Biochemist: A tyrosine sits on a helix in the middle of this site, with more tyrosines on either side. The target is the transcriptional regulator YqjI from Eubacteriales, possibly just one domain of it.

Its sequence is: MANRNLYRIEMLILKVLEEDDCYGYQLTQTIKEKTGGQIVLKEGTLYPVLYRLLDQGFITDRKELVGRRQTRVYYHLEPAGKEHLDKLIEDYYGLVDAIQCILGSR

The starting 64-residue minibinder is: QSLIEELRRAFYRYAYSRYYELREALGPNYTEEEEERLHQEMAELYHEGYRLLRRLEEEEEEEQ

A model of the two together, with the target as the first chain:
Amino acid sequence: MANRNLYRIEMLILKVLEEDDCYGYQLTQTIKEKTGGQIVLKEGTLYPVLYRLLDQGFITDRKELVGRRQTRVYYHLEPAGKEHLDKLIEDYYGLVDAIQCILGSR
Amino acid sequence: QSLIEELRRAFYRYAYSRYYELREALGPNYTEEEEERLHQEMAELYHEGYRLLRRLEEEEEEEQ
């Protein structure tokens, strides 16, 4: 069915990764905090998107041992992913500008 | 068209089913620690699934 979000979820993920490598829970929490709680990515949404980004070569992952027995999977933005991010941002603001032409100045 | 694409779709179905099993086991009043553990399980599942499918793709290319 049609995607009803004005934005692409991968745009948010890639933007956060542009600042630092992150693991999945960290991505969710960072996006939630930066958006004042408006955007909370569920695990069932987040990980399929991360897989797609891995498959497309936009990010890479690595496992790291954290503490005694805990592992974390960190994600890293690749140069191709940065190019994709820049296009996603351009498309987003282009759409916002187009919609503003109808909404006008109040 | 390819067998690998069929396996990829099967992996997505399995991972989706696994997510719902883990999510239902948590219930409605889970802690941050339980939520983070769910993330760890899903991250590991998708990490291993990605590596397996990519390995199969590489083997198929080598056989051609």

How do they meet?

Structural biologist: Nothing here is measured in a lab; structures and outcomes alike come from computer prediction. That central residue is the target's Tyr47, flanked by Tyr25, Pro48 and Tyr51. The binder's second helix lies across them, and its first helix reaches Glu43 and Tyr51. Target strands alongside carry Asp61, Lys63 and Arg72.

Biochemist: What does E36M do in the binder's second helix?

Structural biologist: It is predicted to be tolerated. Glu36 rests against the target's Tyr25 and forms a salt bridge with Arg72. Methionine keeps only the ring contact, while binder Glu32 gains a hydrogen bond to Tyr25. The starting design remains the current lead.

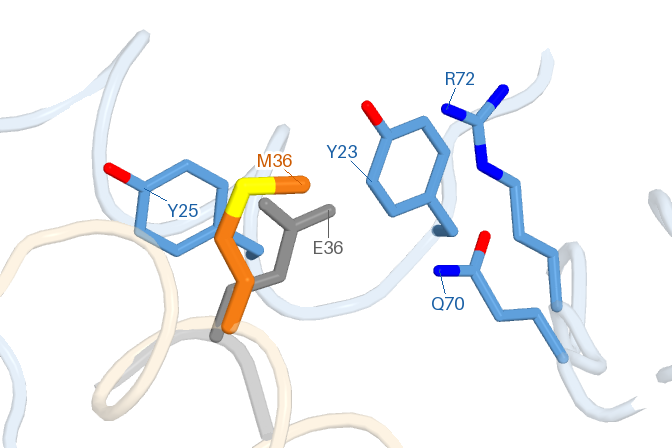
E36M near the target's Tyr25 and Arg72, with the old side chain gray, the new one orange and target residues blue. These views use one predicted model apiece and draw its polar contacts as dashes; the text counts only contacts that most of the models share.

Biochemist: And reversing the charge with E36R?

Structural biologist: That ranks about level, and Glu36 stays. Arginine also lies against Tyr25, and the Glu32 bond appears again. The salt bridge seems dispensable here.

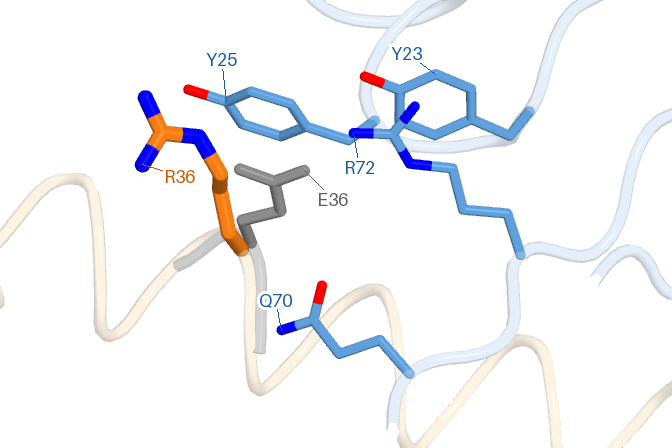
E36R beside the target's Tyr25 and Arg72.

Biochemist: What about R8I, in the first helix?

Structural biologist: It is predicted to be harmless, but is not kept. Arg8 hydrogen-bonds to the target's Tyr51 and pairs with Asp55, whereas isoleucine only grazes Tyr51. Those polar contacts apparently add little.

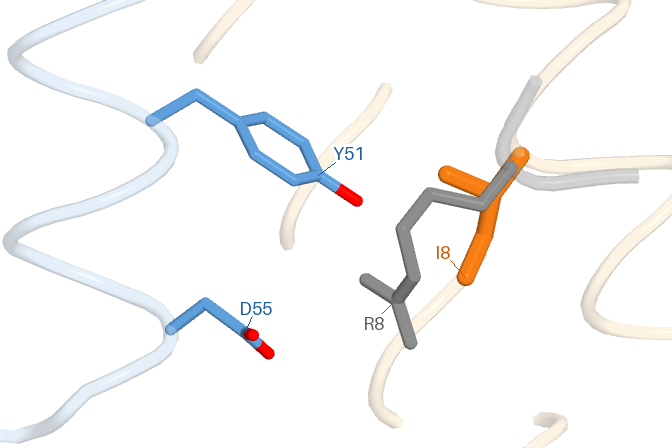
R8I with the target's Tyr51 and Asp55.

Biochemist: How does E44D fare in the second helix?

Structural biologist: Predicted affinity holds steady, so the current lead stands. The binder's Glu44 only brushes the target's Thr71 and Val73. Aspartate finds a salt bridge to Lys63, while binder Tyr12 loses touch with Pro48.

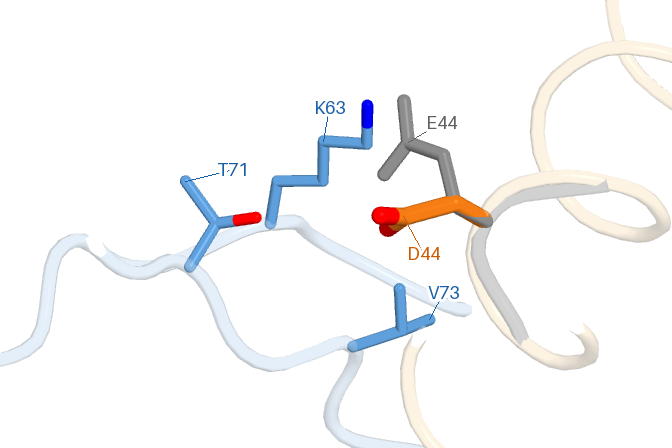
E44D among the target's Lys63, Thr71 and Val73.

Biochemist: What about E36P+Q40K+A43T+G49I, all along that helix?

Structural biologist: The set is predicted to be severely damaging and is dropped. With no reliable placement of the binder, its new contacts are unknown. Proline may disrupt the helix, and threonine may crowd the spot where Ala43 meets the target's Tyr47 and Val73. Gln40 and Gly49 make only glancing contact beforehand. No single edit can be blamed.

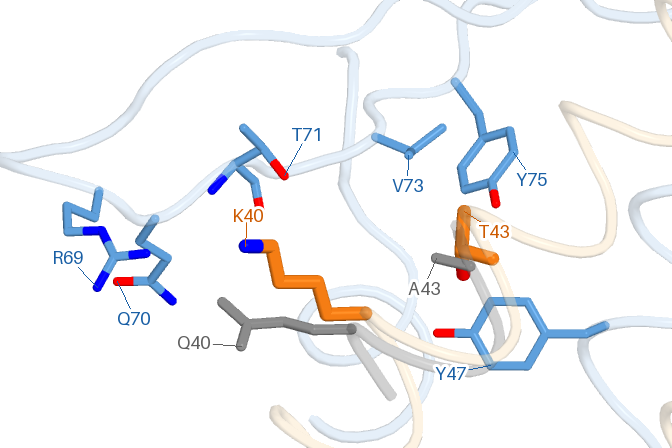
A43T and Q40K laid onto the earlier design's pose, near the target's Tyr47, Thr71 and Val73.

Biochemist: And A43G+Y46W, in the middle of the same helix?

Structural biologist: This design ranks higher and becomes the current lead. Tryptophan covers the target's Tyr47, Pro48 and Tyr51 as tyrosine does, but with a broader ring system. Glycine gives up most of alanine's contact with Tyr47 and Val73, perhaps letting the helix settle closer. Binder Glu36 gains a hydrogen bond to Tyr23, and Arg8 loses its salt bridge. The two edits' contributions cannot be separated.

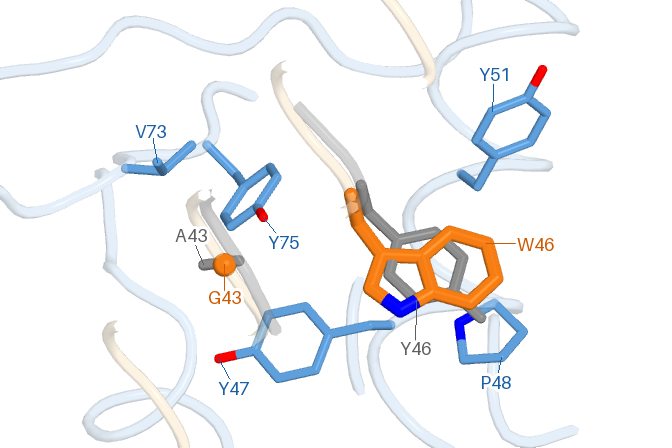
Y46W and A43G against the target's Tyr47, Pro48, Tyr51 and Val73.

Biochemist: What happens with G43I?

Structural biologist: Predicted affinity decreases sharply, and glycine stays. Gly43 lightly touches the target's Tyr47, Val73 and Tyr75, while the isoleucine design has no dependable pose. A bulky, branched side chain probably cannot fit there.

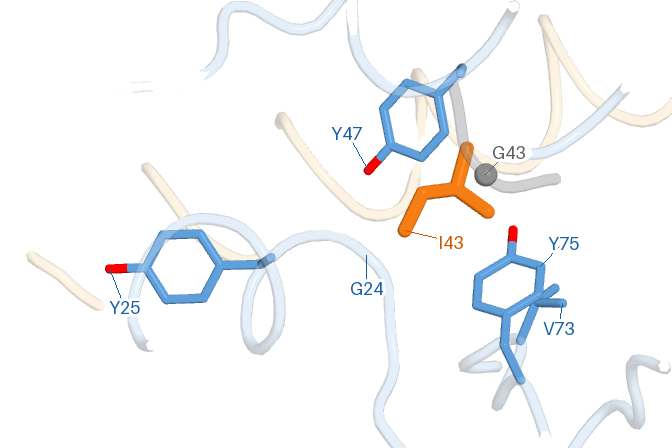
G43I facing the target's Tyr47, Val73 and Tyr75.

Biochemist: How about W46L+R51Q?

Structural biologist: The pair ranks far lower and is discarded. Leucine leaves the target's Tyr47 and Pro48 and sits against Leu50, Tyr51 and Leu54. Farther along the second helix, binder Arg51 has a salt bridge to Asp61, where glutamine manages only a hydrogen bond. Either loss could matter.

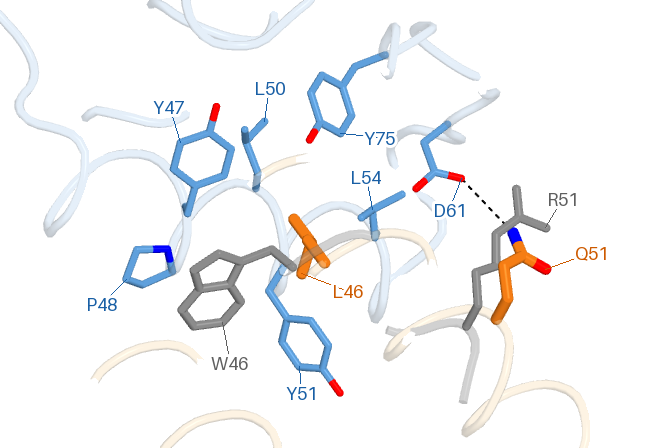
W46L and R51Q with the target's Tyr47, Tyr51, Leu54 and Asp61.

Biochemist: Does E44D behave differently in the current lead?

Structural biologist: It is again predicted to be tolerated and is not adopted. Glu44 now pairs with the target's Lys63 and hydrogen-bonds to Thr71. The shorter aspartate does both, so either acid seems to serve.

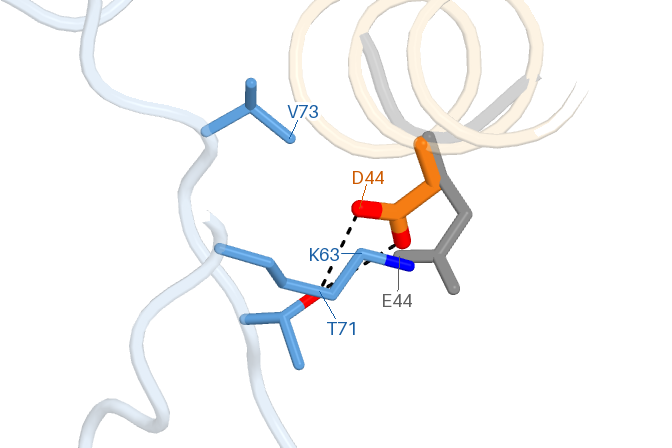
E44D beside the target's Lys63 and Thr71.

Biochemist: What of E36W+W46M?

Structural biologist: Together they are predicted to diminish binding greatly, so neither is kept. Trp36 lies against the target's Tyr25 and Gln70 but lacks glutamate's links to Tyr23 and Arg72. Met46 reaches Tyr47 and Tyr51 but misses Pro48, and binder Arg51 lets go of Asp61. Since position 36 accepts other residues in the starting design, I suspect the lost ring at 46, though this pair cannot establish that.

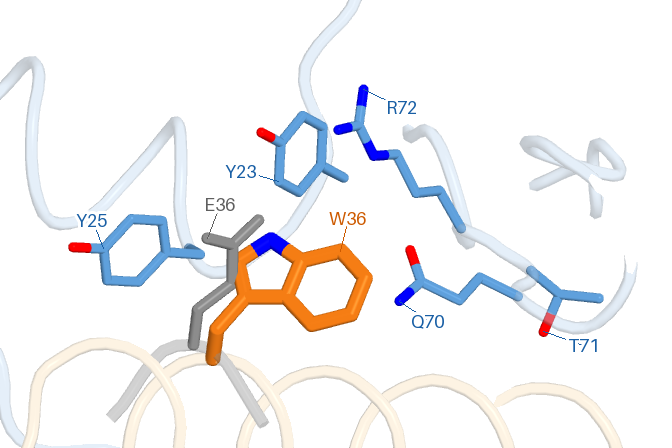
E36W near the target's Tyr23, Tyr25, Gln70 and Arg72.

Biochemist: And Y12F+H39Y+Q40D+Y50R, spanning both helices?

Structural biologist: That combination is predicted to boost binding and takes over as the current lead. His39 contacts the target's Tyr25, Glu43 and Tyr47. The larger Tyr39 extends to Thr28, Lys42 and Leu46, and hydrogen-bonds to Glu43 and the Leu41 backbone. Asp40 trades contact with Gln70 for a salt bridge to Arg72. Arg50 keeps tyrosine's contacts with Tyr51 and Leu54 and adds a salt bridge to Asp55. In the first helix, Phe12 rests on Tyr51 as before. Fuller packing and matched charges plausibly help, but the credit belongs to the group.

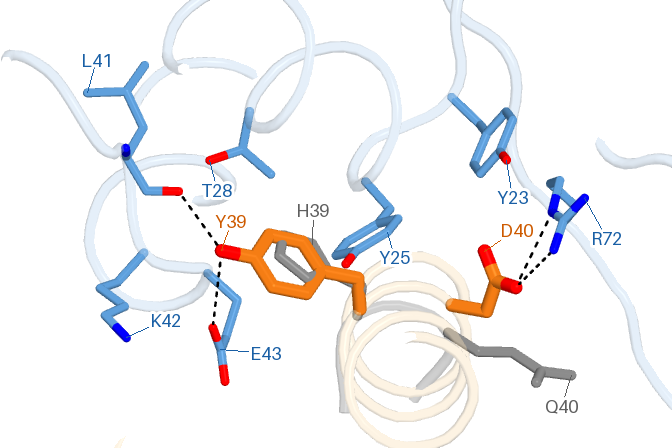
H39Y and Q40D among the target's Tyr25, Thr28, Leu41, Glu43 and Arg72.

Biochemist: What does G43D+R54Y do?

Structural biologist: It is predicted to be harmful and is set aside. Unlike glycine, Asp43 hydrogen-bonds to the target's Tyr47, Tyr75 and Gly24 backbone, but burying a charge in that tight space may cost more than the bonds repay. Binder Tyr39 and Asp40 also lose some contact. Late in the second helix, Arg54 skims Asp55, whereas Tyr54 makes no lasting contact, so that edit may contribute too.

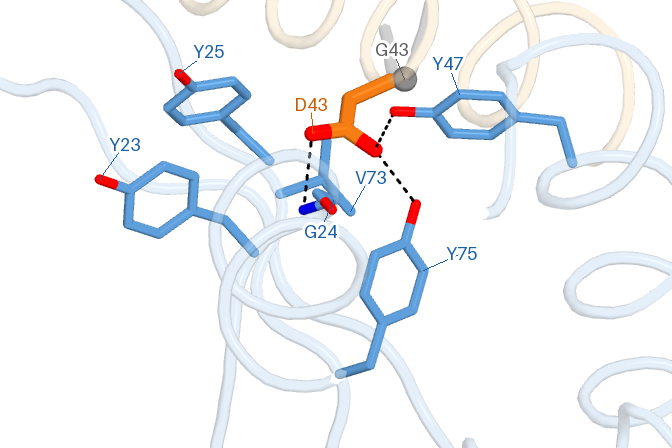
G43D with the target's Gly24, Tyr47, Val73 and Tyr75.

Biochemist: And G43A+W46F?

Structural biologist: It ranks alongside the current lead without replacing it. Alanine restores packing on the target's Tyr47 and Val73, and phenylalanine covers Tyr47, Pro48 and Tyr51 as tryptophan does. A tiny residue with an aromatic partner seems to suit this patch.

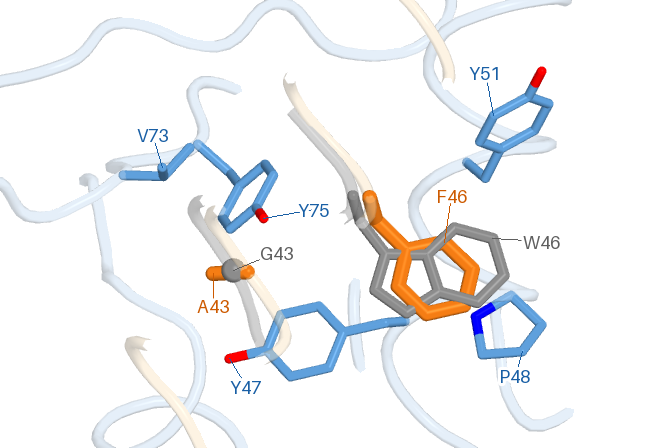
W46F and G43A against the target's Tyr47, Pro48, Tyr51 and Val73.

Biochemist: What about W46E on its own?

Structural biologist: Predicted affinity decreases steeply, so tryptophan stays. Glutamate touches the target's Tyr51 and hydrogen-bonds to its backbone, but abandons Tyr47 and Pro48. Binder Arg50 also loses its bridge to Asp55. A charged group is probably a poor match for this largely nonpolar surface.

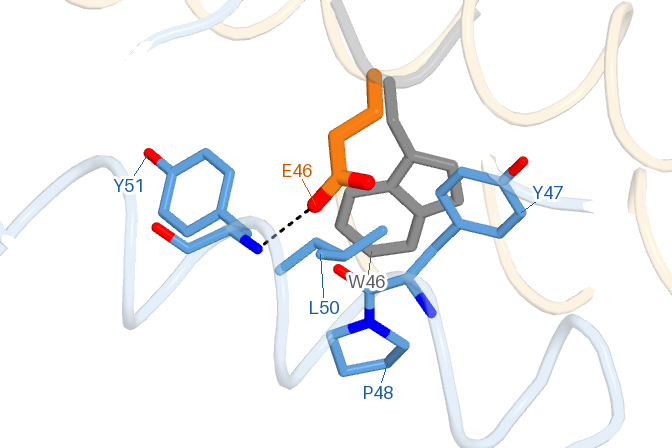
W46E near the target's Tyr47, Pro48 and Tyr51.

Biochemist: How does R37Y fare, earlier in that helix?

Structural biologist: It is predicted to be neutral and is not carried forward. Both side chains lean on the target's Gln70, a contact that seems to need neither charge nor ring.

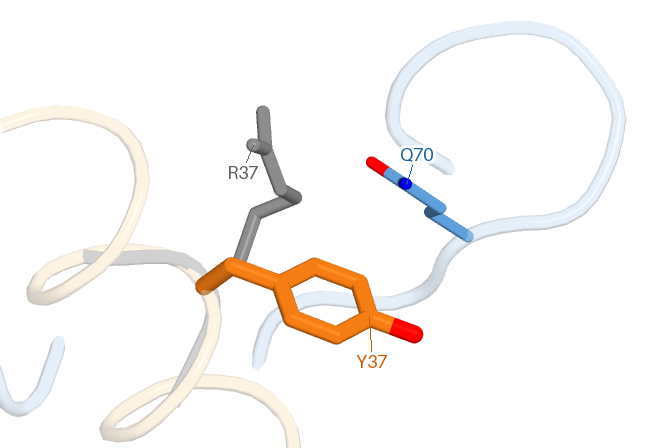
R37Y beside the target's Gln70.

Biochemist: And W46V?

Structural biologist: It ranks lower, and the current lead is unchanged. Valine still touches the target's Tyr47 and Tyr51 but not Pro48. Being hydrophobic is apparently not enough: every nonaromatic residue tried here misses that proline, and each of those designs falls behind.

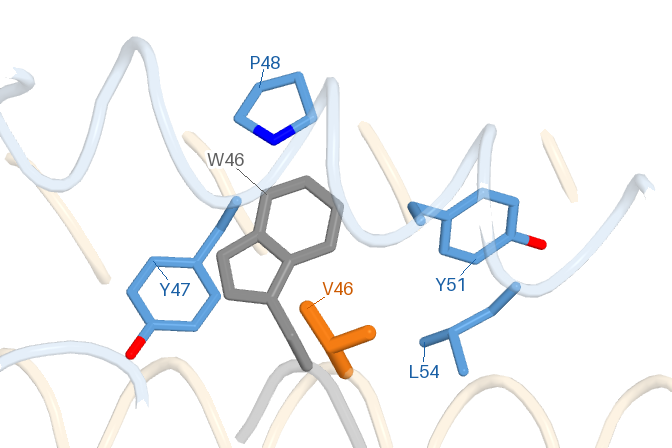
W46V with the target's Tyr47, Pro48 and Tyr51.

Biochemist: What does Y19S do in the first helix?

Structural biologist: It is predicted to be advantageous, making this the current lead. Tyr19 lies against the target's Glu43 and Gly44, which serine hardly reaches, and binder Tyr16 also loses contact with Gly44. The contacts do not explain the gain.

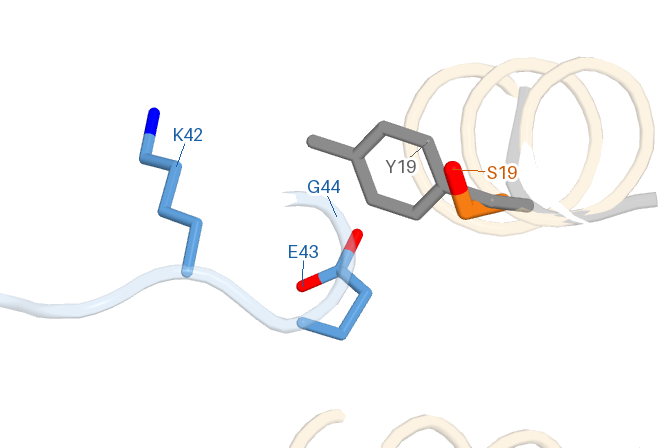
Y19S near the target's Lys42, Glu43 and Gly44.

Biochemist: Which design comes out best overall?

Structural biologist: That one, carrying Y12F+Y19S+H39Y+Q40D+A43G+Y46W+Y50R. It ranks far higher than the start, and its interface is predicted with confidence.

Its sequence is: QSLIEELRRAFFRYAYSRSYELREALGPNYTEEEEERLYDEMGELWHEGRRLLRRLEEEEEEEQ

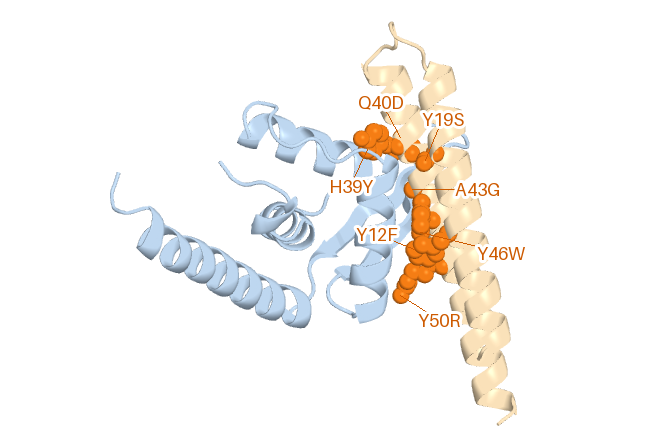
The final complex, with the target pale blue, the binder pale orange and side chains that differ from the start as orange spheres.

Biochemist: So what does this target want from a binder?

Structural biologist: The predictions favor a helix with an aromatic residue at binder position 46, spanning the target's Tyr47, Pro48 and Tyr51, and glycine or alanine at 43, facing Tyr47 and Val73. They also favor Tyr39 reaching between the target's Tyr25 and Leu46, Asp40 opposite Arg72, and Arg50 opposite Asp55, though these are supported only as a group with Phe12. Serine is preferred over tyrosine at 19. Either acid at 44 suits Lys63, while positions 8, 36 and 37 accept the single edits tried. The predictions argue against bulk and probably charge at 43, against acidic or aliphatic side chains at 46, and, less certainly, against proline within the binding helix.